# Fitting a minibinder to an archaeal 4Fe-4S binding protein

How do you grip a surface that is partly oily and partly polar? The site here, on a 4Fe-4S binding protein from a Nitrososphaerales archaeon, mixes hydrophobic side chains, charged residues and the exposed edge of a β-strand. A binder has to cover the nonpolar parts while making up for the hydrogen bonds that polar groups lose when water leaves.

The target sequence: MKLKLNYSRENIGKPILSDIILRTGIPINILEAKIEPNTGEMLIDVPTEGERLKEFSSLLQRAGVTVKEITRTIEIDRGKCITCGACVSPCPVKALAQDENWDIIFYEEKCIGCGICVYTCPVNAIRML

The starting binder, 63 residues long: GILTEEEIEELFEELKENGELEIDDPSEANYFILYFLHHNPEFAIEVKKYPDSDRVRIKLLAQ

A model of the two together, with the target as the first chain:
Amino acid sequence: MKLKLNYSRENIGKPILSDIILRTGIPINILEAKIEPNTGEMLIDVPTEGERLKEFSSLLQRAGVTVKEITRTIEIDRGKCITCGACVSPCPVKALAQDENWDIIFYEEKCIGCGICVYTCPVNAIRML
Amino acid sequence: GILTEEEIEELFEELKENGELEIDDPSEANYFILYFLHHNPEFAIEVKKYPDSDRVRIKLLAQ
């Protein structure tokens, strides 16, 4: 599950996230971050769901970190798709590719919900869910 | 991967000298970024994963 984290002056500079990782045993993957002296934002991938994810998120929230679950993804209308590949190179995370038959492959686990491919598609075959 | 404090300081010096840092091991990258976050940073950074690998790019933000 992808989580968007926002740190404020009061909680930046404290070992909040490291302590939570140690307590829960749940590793994270940092996808993006912008960290400044008094503020920070991070996009992380937490390889869990359900009650363990709720526990992880609750611990962050109790420490004063703002947590938002990122659940946005795309859907490709295969009936409209013309296999042109216009969506492939603009994807900043390479969540879209073409196979040997030129069909568009979507790796949902890589998608960050940015919507670039929606605007790139010349036949409007891609929508944000 | 766990980084020692000496290795972290070396990475900080490389970041300051070059304005950017590239870490190939995602576990080491996570450790460095979390260390930076938790030690009340004196300067700003931006972190992005490369689209086609687990390598992480860290850039010093101009101020």

Every structure and outcome below comes from computer prediction rather than measurement, and real binding may differ.

The binder lays its second helix across the site and pairs its second strand with the target's strand edge. Each step alters the template, meaning the best design so far, and is compared with it. Target residues are always identified as such; all others belong to the binder.

## Helix 2 and the paired strand

Q: In helix 2, H38 touches target K14, P15, L17 and S18, hydrogen-bonding to the last. In strand 2, V47 meets target A33 through both side chain and backbone. Are H38A and V47M together predicted to impair binding?

A: No, predicted binding improves, and this becomes the template. A38 touches only target P15, while M47 keeps the backbone bond and reaches target I30 and L31. The histidine may be an awkward fit, or the methionine may add useful cover, but this step cannot separate the two.

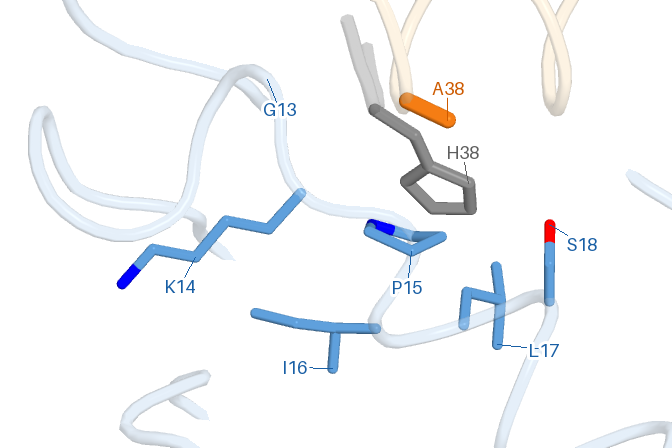
H38A near target K14, P15, L17 and S18, with the old side chain gray, the new one orange and target residues blue. Dashes in these pictures mark polar contacts in a single prediction; the text follows the consensus of the predictions, so the two can differ.

Q: Loop residue F43 grazes target I35 and P37, and I45 in strand 2 makes a backbone hydrogen bond with target I35. Would F43V plus I45L be expected to raise or lower binding?

A: Lower it, most likely, so the template stays. V43 remains peripheral, and L45 keeps the bond while adding side-chain contact with target I35. Target I12 trades P41 for N40 as a neighbour. The contacts offer no clear explanation, though losing an aromatic ring or a strand-favoring isoleucine could unsettle the binder's fold.

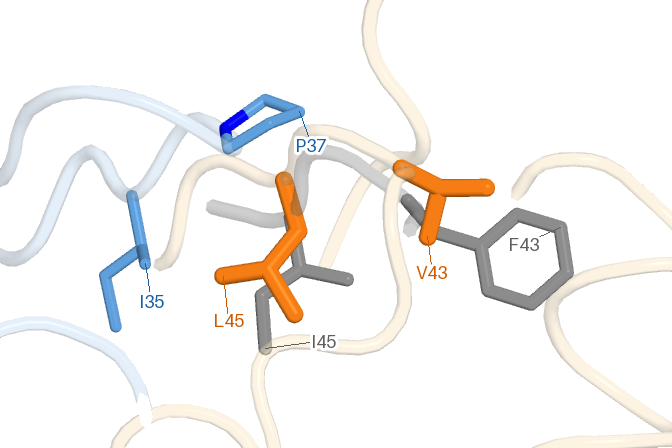
I45L and F43V beside target I35 and P37.

Q: A38 touches only target P15. How would we characterise the predicted outcome of A38E?

A: Improved binding, and E38 joins the template. It lies against target K14 and P15 and hydrogen-bonds to the backbone of target L17 and S18, as well as to that serine's side chain. These residues sit at the start of a target helix, where backbone NH groups lack their usual partners. The carboxylate probably caps them, which alanine cannot do.

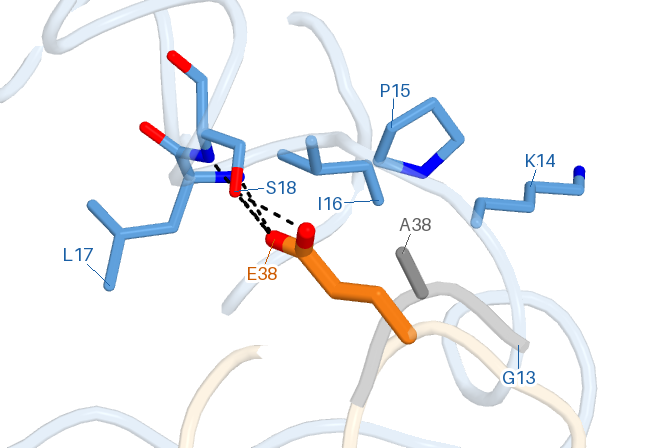
A38E beside target K14, P15, L17 and S18.

## The loops flanking strand 2

Q: A44, just before strand 2, rests against target E36. Should A44S be considered a downgrade in predicted binding?

A: No, it is essentially a lateral move, and A44 stays. Serine touches the same glutamate without forming a hydrogen bond, so its hydroxyl seems to add little.

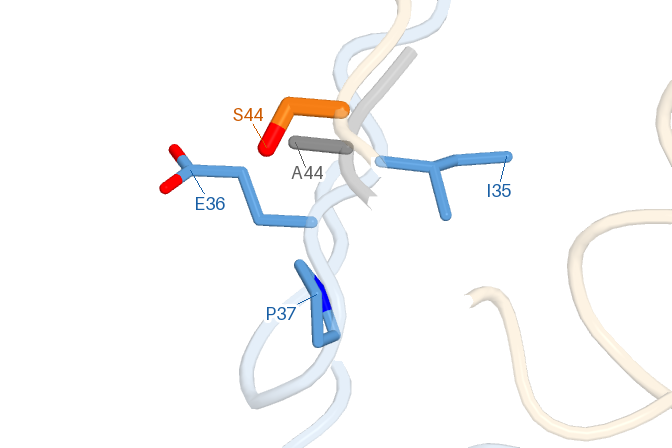
A44S near target I35, E36 and P37.

Q: D52, in the loop after strand 2, has no lasting contact with the target. Is modelled binding diminished by D52Y?

A: No, it is undiminished, but no better, and the change is not kept. Y52 reaches target Y107. An aromatic contact at the rim may be too exposed to count for much.

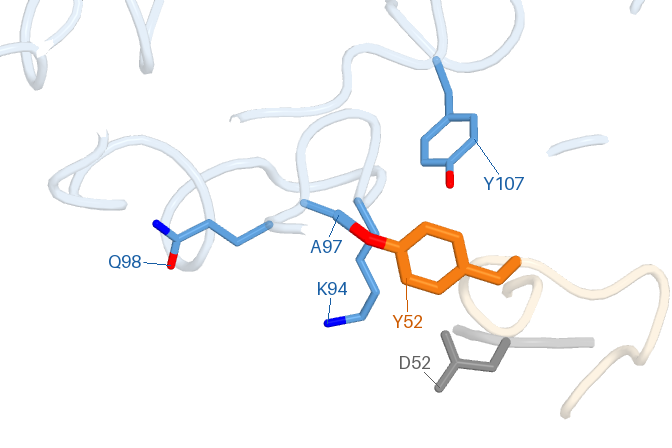
D52Y with target K94, Q98 and Y107.

## Helix 2 and its surroundings

Q: I33 in helix 2 contacts target I30. In the following loop, H39 brushes target G13, and N40 brushes target I12 and G13. M47 now lies against target I30 and E32 and bonds to the backbone of target A33. Are I33T, H39N, N40R and M47V tolerated without loss of predicted affinity?

A: No, predicted affinity falls sharply, and the set is dropped. T33 still meets target I30 and V47 settles against target A33, but neither N39 nor R40 holds a contact. F36 and P41 lose target I35, and L37 loses target M42, despite some gains along the strand. The end of helix 2 may have shifted, though no single change can be blamed.

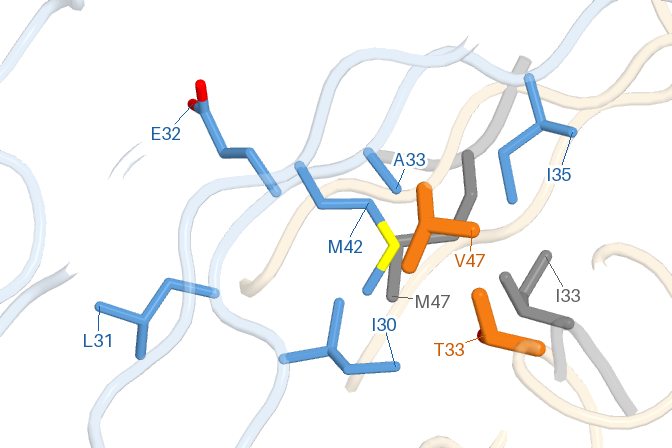
M47V and I33T near target I30, E32 and A33.

Q: L34, in the middle of helix 2, leans on target L17. Does L34Q impair predicted binding?

A: Yes, the model has binding impaired, so leucine stays. Q34 still touches target L17, but L37 loses target M42 and P41 loses target I35, while K49 gains contact with target L31. A polar amide is probably a poor substitute for leucine against a hydrophobic partner.

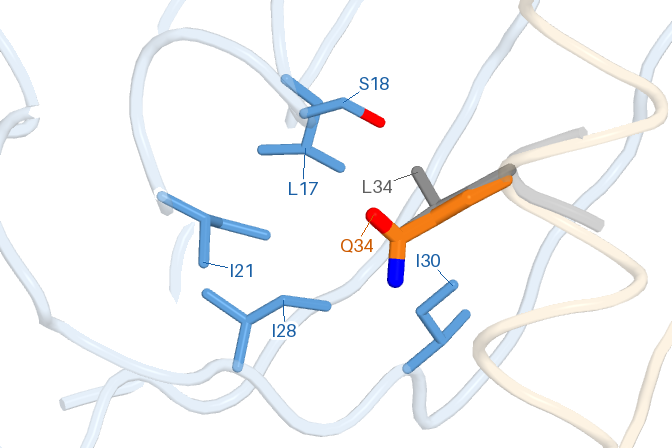
L34Q among target L17, S18, I21 and I30.

Q: F12 in helix 1 makes no regular target contact, and E46 in strand 2 skims target A33 and K34. I33 touches target I30, while M47 touches target I30 and E32 and pairs with target A33. Would F12L, I33T, E46Q and M47V be expected to raise or lower binding?

A: Raise it, most likely, and all four enter the template. L12 stays off the interface, Q46 only skims target A33, and T33 keeps target I30. V47 sits against target A33, I45 regains side-chain contact with target I35, and K49 both touches target L31 and bonds to its backbone.

Closer strand pairing is a plausible reason, although similar strand contacts appeared in the earlier set containing I33T and M47V. That set's large loss may therefore trace to H39N or N40R, or to the absence of F12L and E46Q.

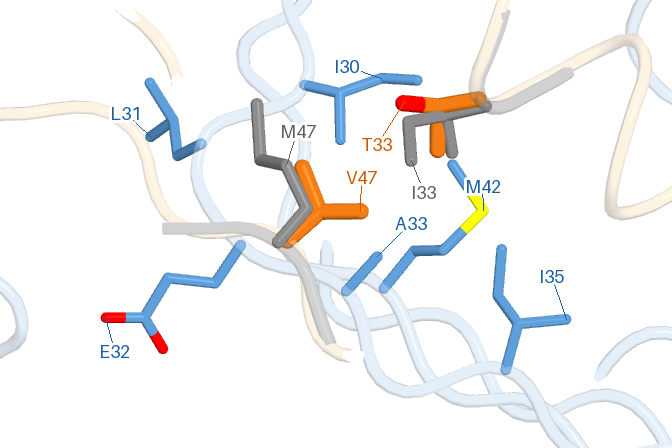
M47V and I33T with target I30, L31, A33 and I35.

Q: On this template, A44 still contacts target E36. What is the predicted outcome of A44S here?

A: Unchanged binding, so alanine remains. S44 keeps the contact, and K49 picks up target N29 with no evident benefit. Either small side chain appears to serve at position 44.

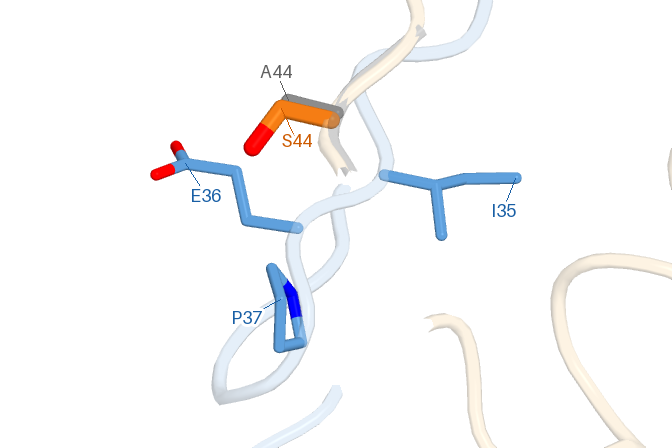
A44S next to target E36 and P37.

Q: L34 touches target L17 and S18, and F36 touches target I35. L37 contacts target Y7 and I35 and bonds to the backbone of target G13, while loop residue P41 covers target I12 and I35. Is a variant with L34Y, F36Y, L37Q and P41S a predicted downgrade?

A: Yes, a large one, and it is discarded. The model cannot place this binder reliably, so there are no new contacts to read. All four changes add polar groups to a largely nonpolar face, which may explain the combined result.

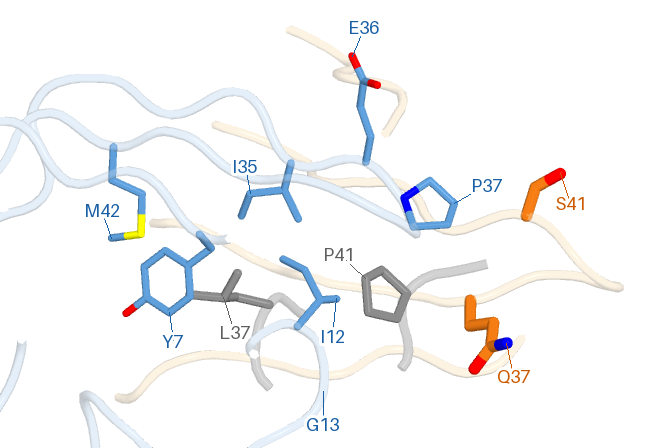
L37Q and P41S near target Y7, I12, G13 and I35, with the variant laid onto the earlier design's pose.

Q: N30, early in helix 2, hydrogen-bonds to target N29 and to the backbone of target I28 and I30, also resting against the latter. A44 touches target E36. Is predicted binding diminished by N30Q with A44S?

A: Yes, greatly diminished, and neither is kept. Q30 touches target I28 and I30, but of its hydrogen bonds only the one to target I28 survives. S44 still meets target E36. Since A44S alone made little difference on this template, N30Q is the likely cause: an extra methylene seems to push the amide out of register.

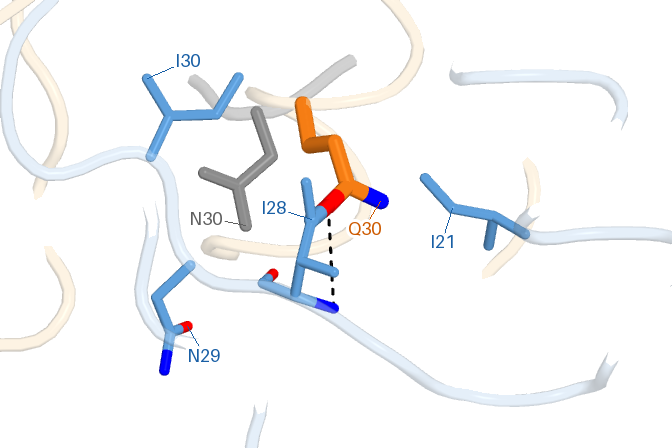
N30Q beside target I28, N29 and I30.

## The edges of the interface

Q: Y31 in helix 2 has no persistent target contact, and D52 just brushes target K94. Are Y31F and D52Y tolerated without loss of predicted affinity?

A: Yes, with predicted affinity about unchanged, and the template stands. F31 makes no lasting contact either, and Y52 again finds target Y107. Both positions seem too peripheral to matter much.

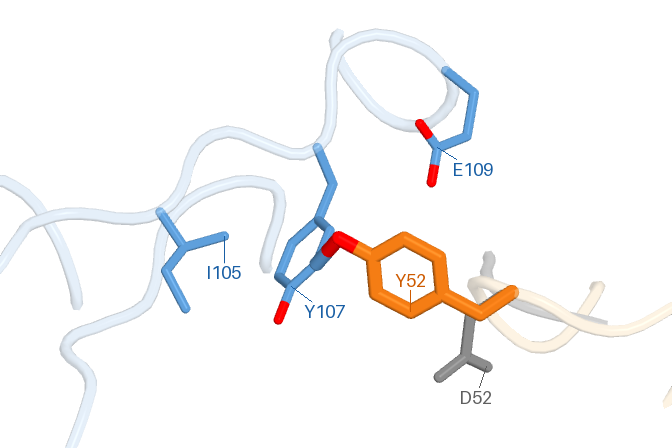
D52Y near target I105, Y107 and E109, with the old binder laid onto the new pose.

Q: N40, in the loop after helix 2, lightly touches target I12 and G13. Is N40G expected to impair binding?

A: No, predicted binding is left intact, though with no gain the change is set aside. G40 only grazes target G13, suggesting that the asparagine side chain contributes little directly.

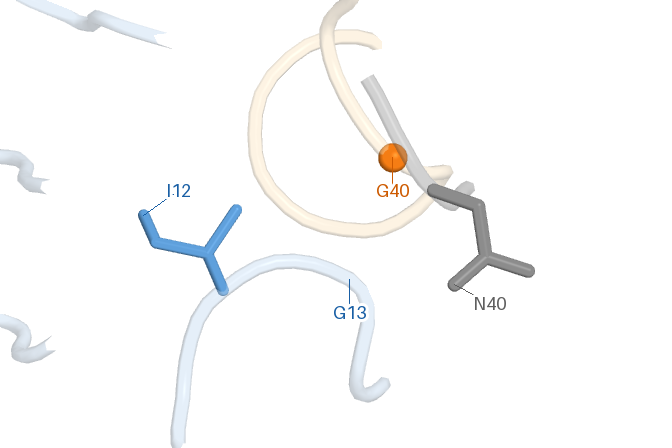
N40G beside target I12 and G13.

Q: With N40 brushing target I12 and G13, and D52 brushing target K94, would N40G plus D52Y be expected to raise or lower binding?

A: Neither; binding would likely stay much the same, as does the template. G40 still skims target G13, and this time Y52 finds no stable partner. That fits the idea that its contact with target Y107 is incidental.

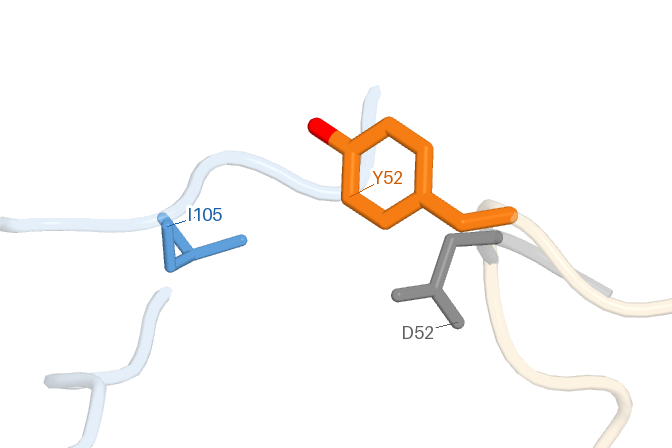
D52Y near target I105, with the old binder laid onto the new pose.

## The contact face of helix 2

Q: F36 rests its ring against target I35. How would we characterise the predicted outcome of F36R?

A: Severely impaired binding, so F36 stays. R36 still touches target I35 and even adds a hydrogen bond to the backbone of target E36, but P41 loses both target I12 and I35. The ring probably supports a hydrophobic cluster that a flexible, charged side chain cannot maintain.

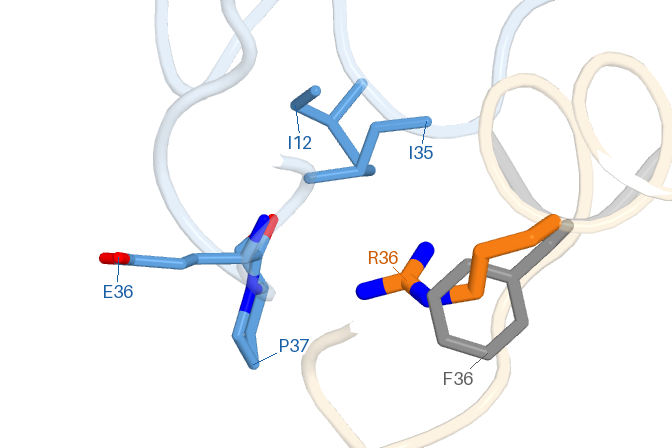
R36 replacing F36 (F36R) among target I12, I35, E36 and P37.

Q: T33 meets target I30, L34 meets target L17 and S18, E38 caps the target helix beside target K14 and P15, and V47 pairs with target A33. Should T33H, L34Y, E38D and V47M together be considered a predicted downgrade?

A: Yes, a steep one, and none is carried forward. No trustworthy binding arrangement emerges. The rings at 33 and 34 could crowd the interface, and aspartate may be too short for the cap, but these are guesses. Both variants containing L34Y fare this way, although it is never tested alone.

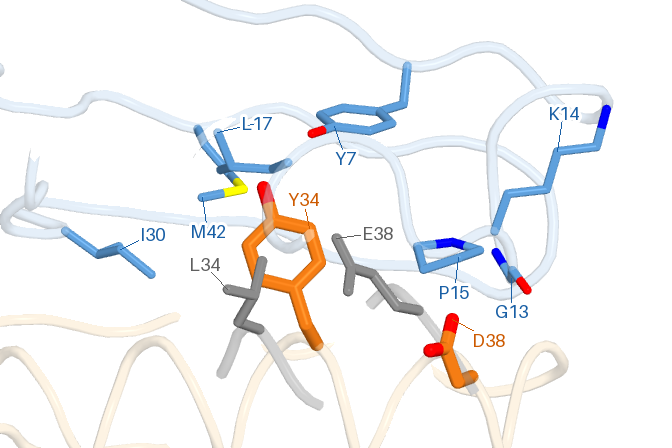
E38D and L34Y near target K14, P15, L17 and I30, with the variant laid onto the earlier design's pose.

Q: In the current template, L34 contacts target L17 and S18. Is predicted binding diminished by L34Q in this setting?

A: Yes, drastically, and leucine is retained. The loss is larger than on the earlier template, and the model no longer settles on a dependable placement. Both results suggest that this position needs a nonpolar side chain. Neighbouring T33, less hydrophobic than the isoleucine it replaced, might leave less margin.

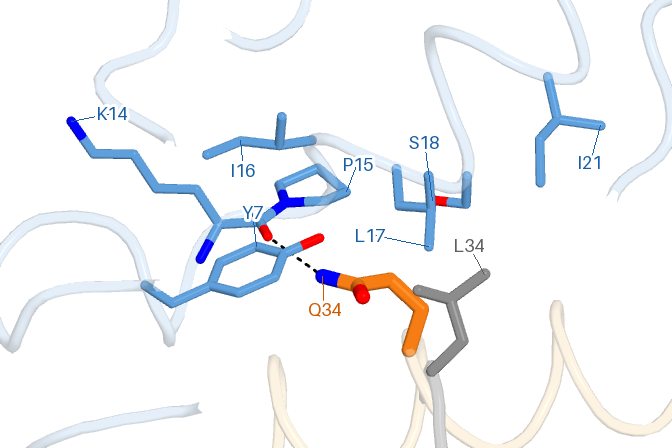
L34Q near target P15, L17, S18 and I21.

## The interface as a whole

The best design overall is the template formed when F12L, I33T, E46Q and M47V joined E38. It differs from the start by F12L, I33T, H38E and E46Q, with position 47 back at valine. Its predicted binding is far better than the starting design's, and its interface is modelled with confidence.

The final sequence: GILTEEEIEELLEELKENGELEIDDPSEANYFTLYFLEHNPEFAIQVKKYPDSDRVRIKLLAQ

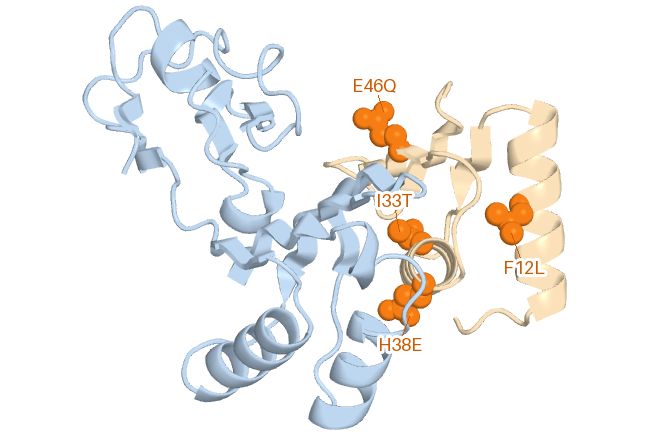
The whole final complex, with the target pale blue, the binder pale orange and side chains that differ from the start as orange spheres.

The predictions favor a hydrophobic helix face with precisely placed polar anchors. They support leucine at 34 against target L17, and phenylalanine at 36 against target I35, with L37 and P41 extending the cover to target Y7 and I12. Glutamate at 38 suits the start of the target helix, and asparagine at 30 appears to be the right length for the backbone of target I28 and I30.

Alongside the helix, the favored design pairs I45, V47 and K49 with target I35, A33 and L31 through backbone hydrogen bonds. Positions 31, 40, 44 and 52 accept the conservative or peripheral swaps Y31F, N40G, A44S and D52Y with little predicted effect.

The predictions argue against glutamine at 34, arginine at 36 and a longer amide at 30. With less certainty, because they come only in combinations, they also discourage L34Y and the pairs H39N with N40R and F43V with I45L.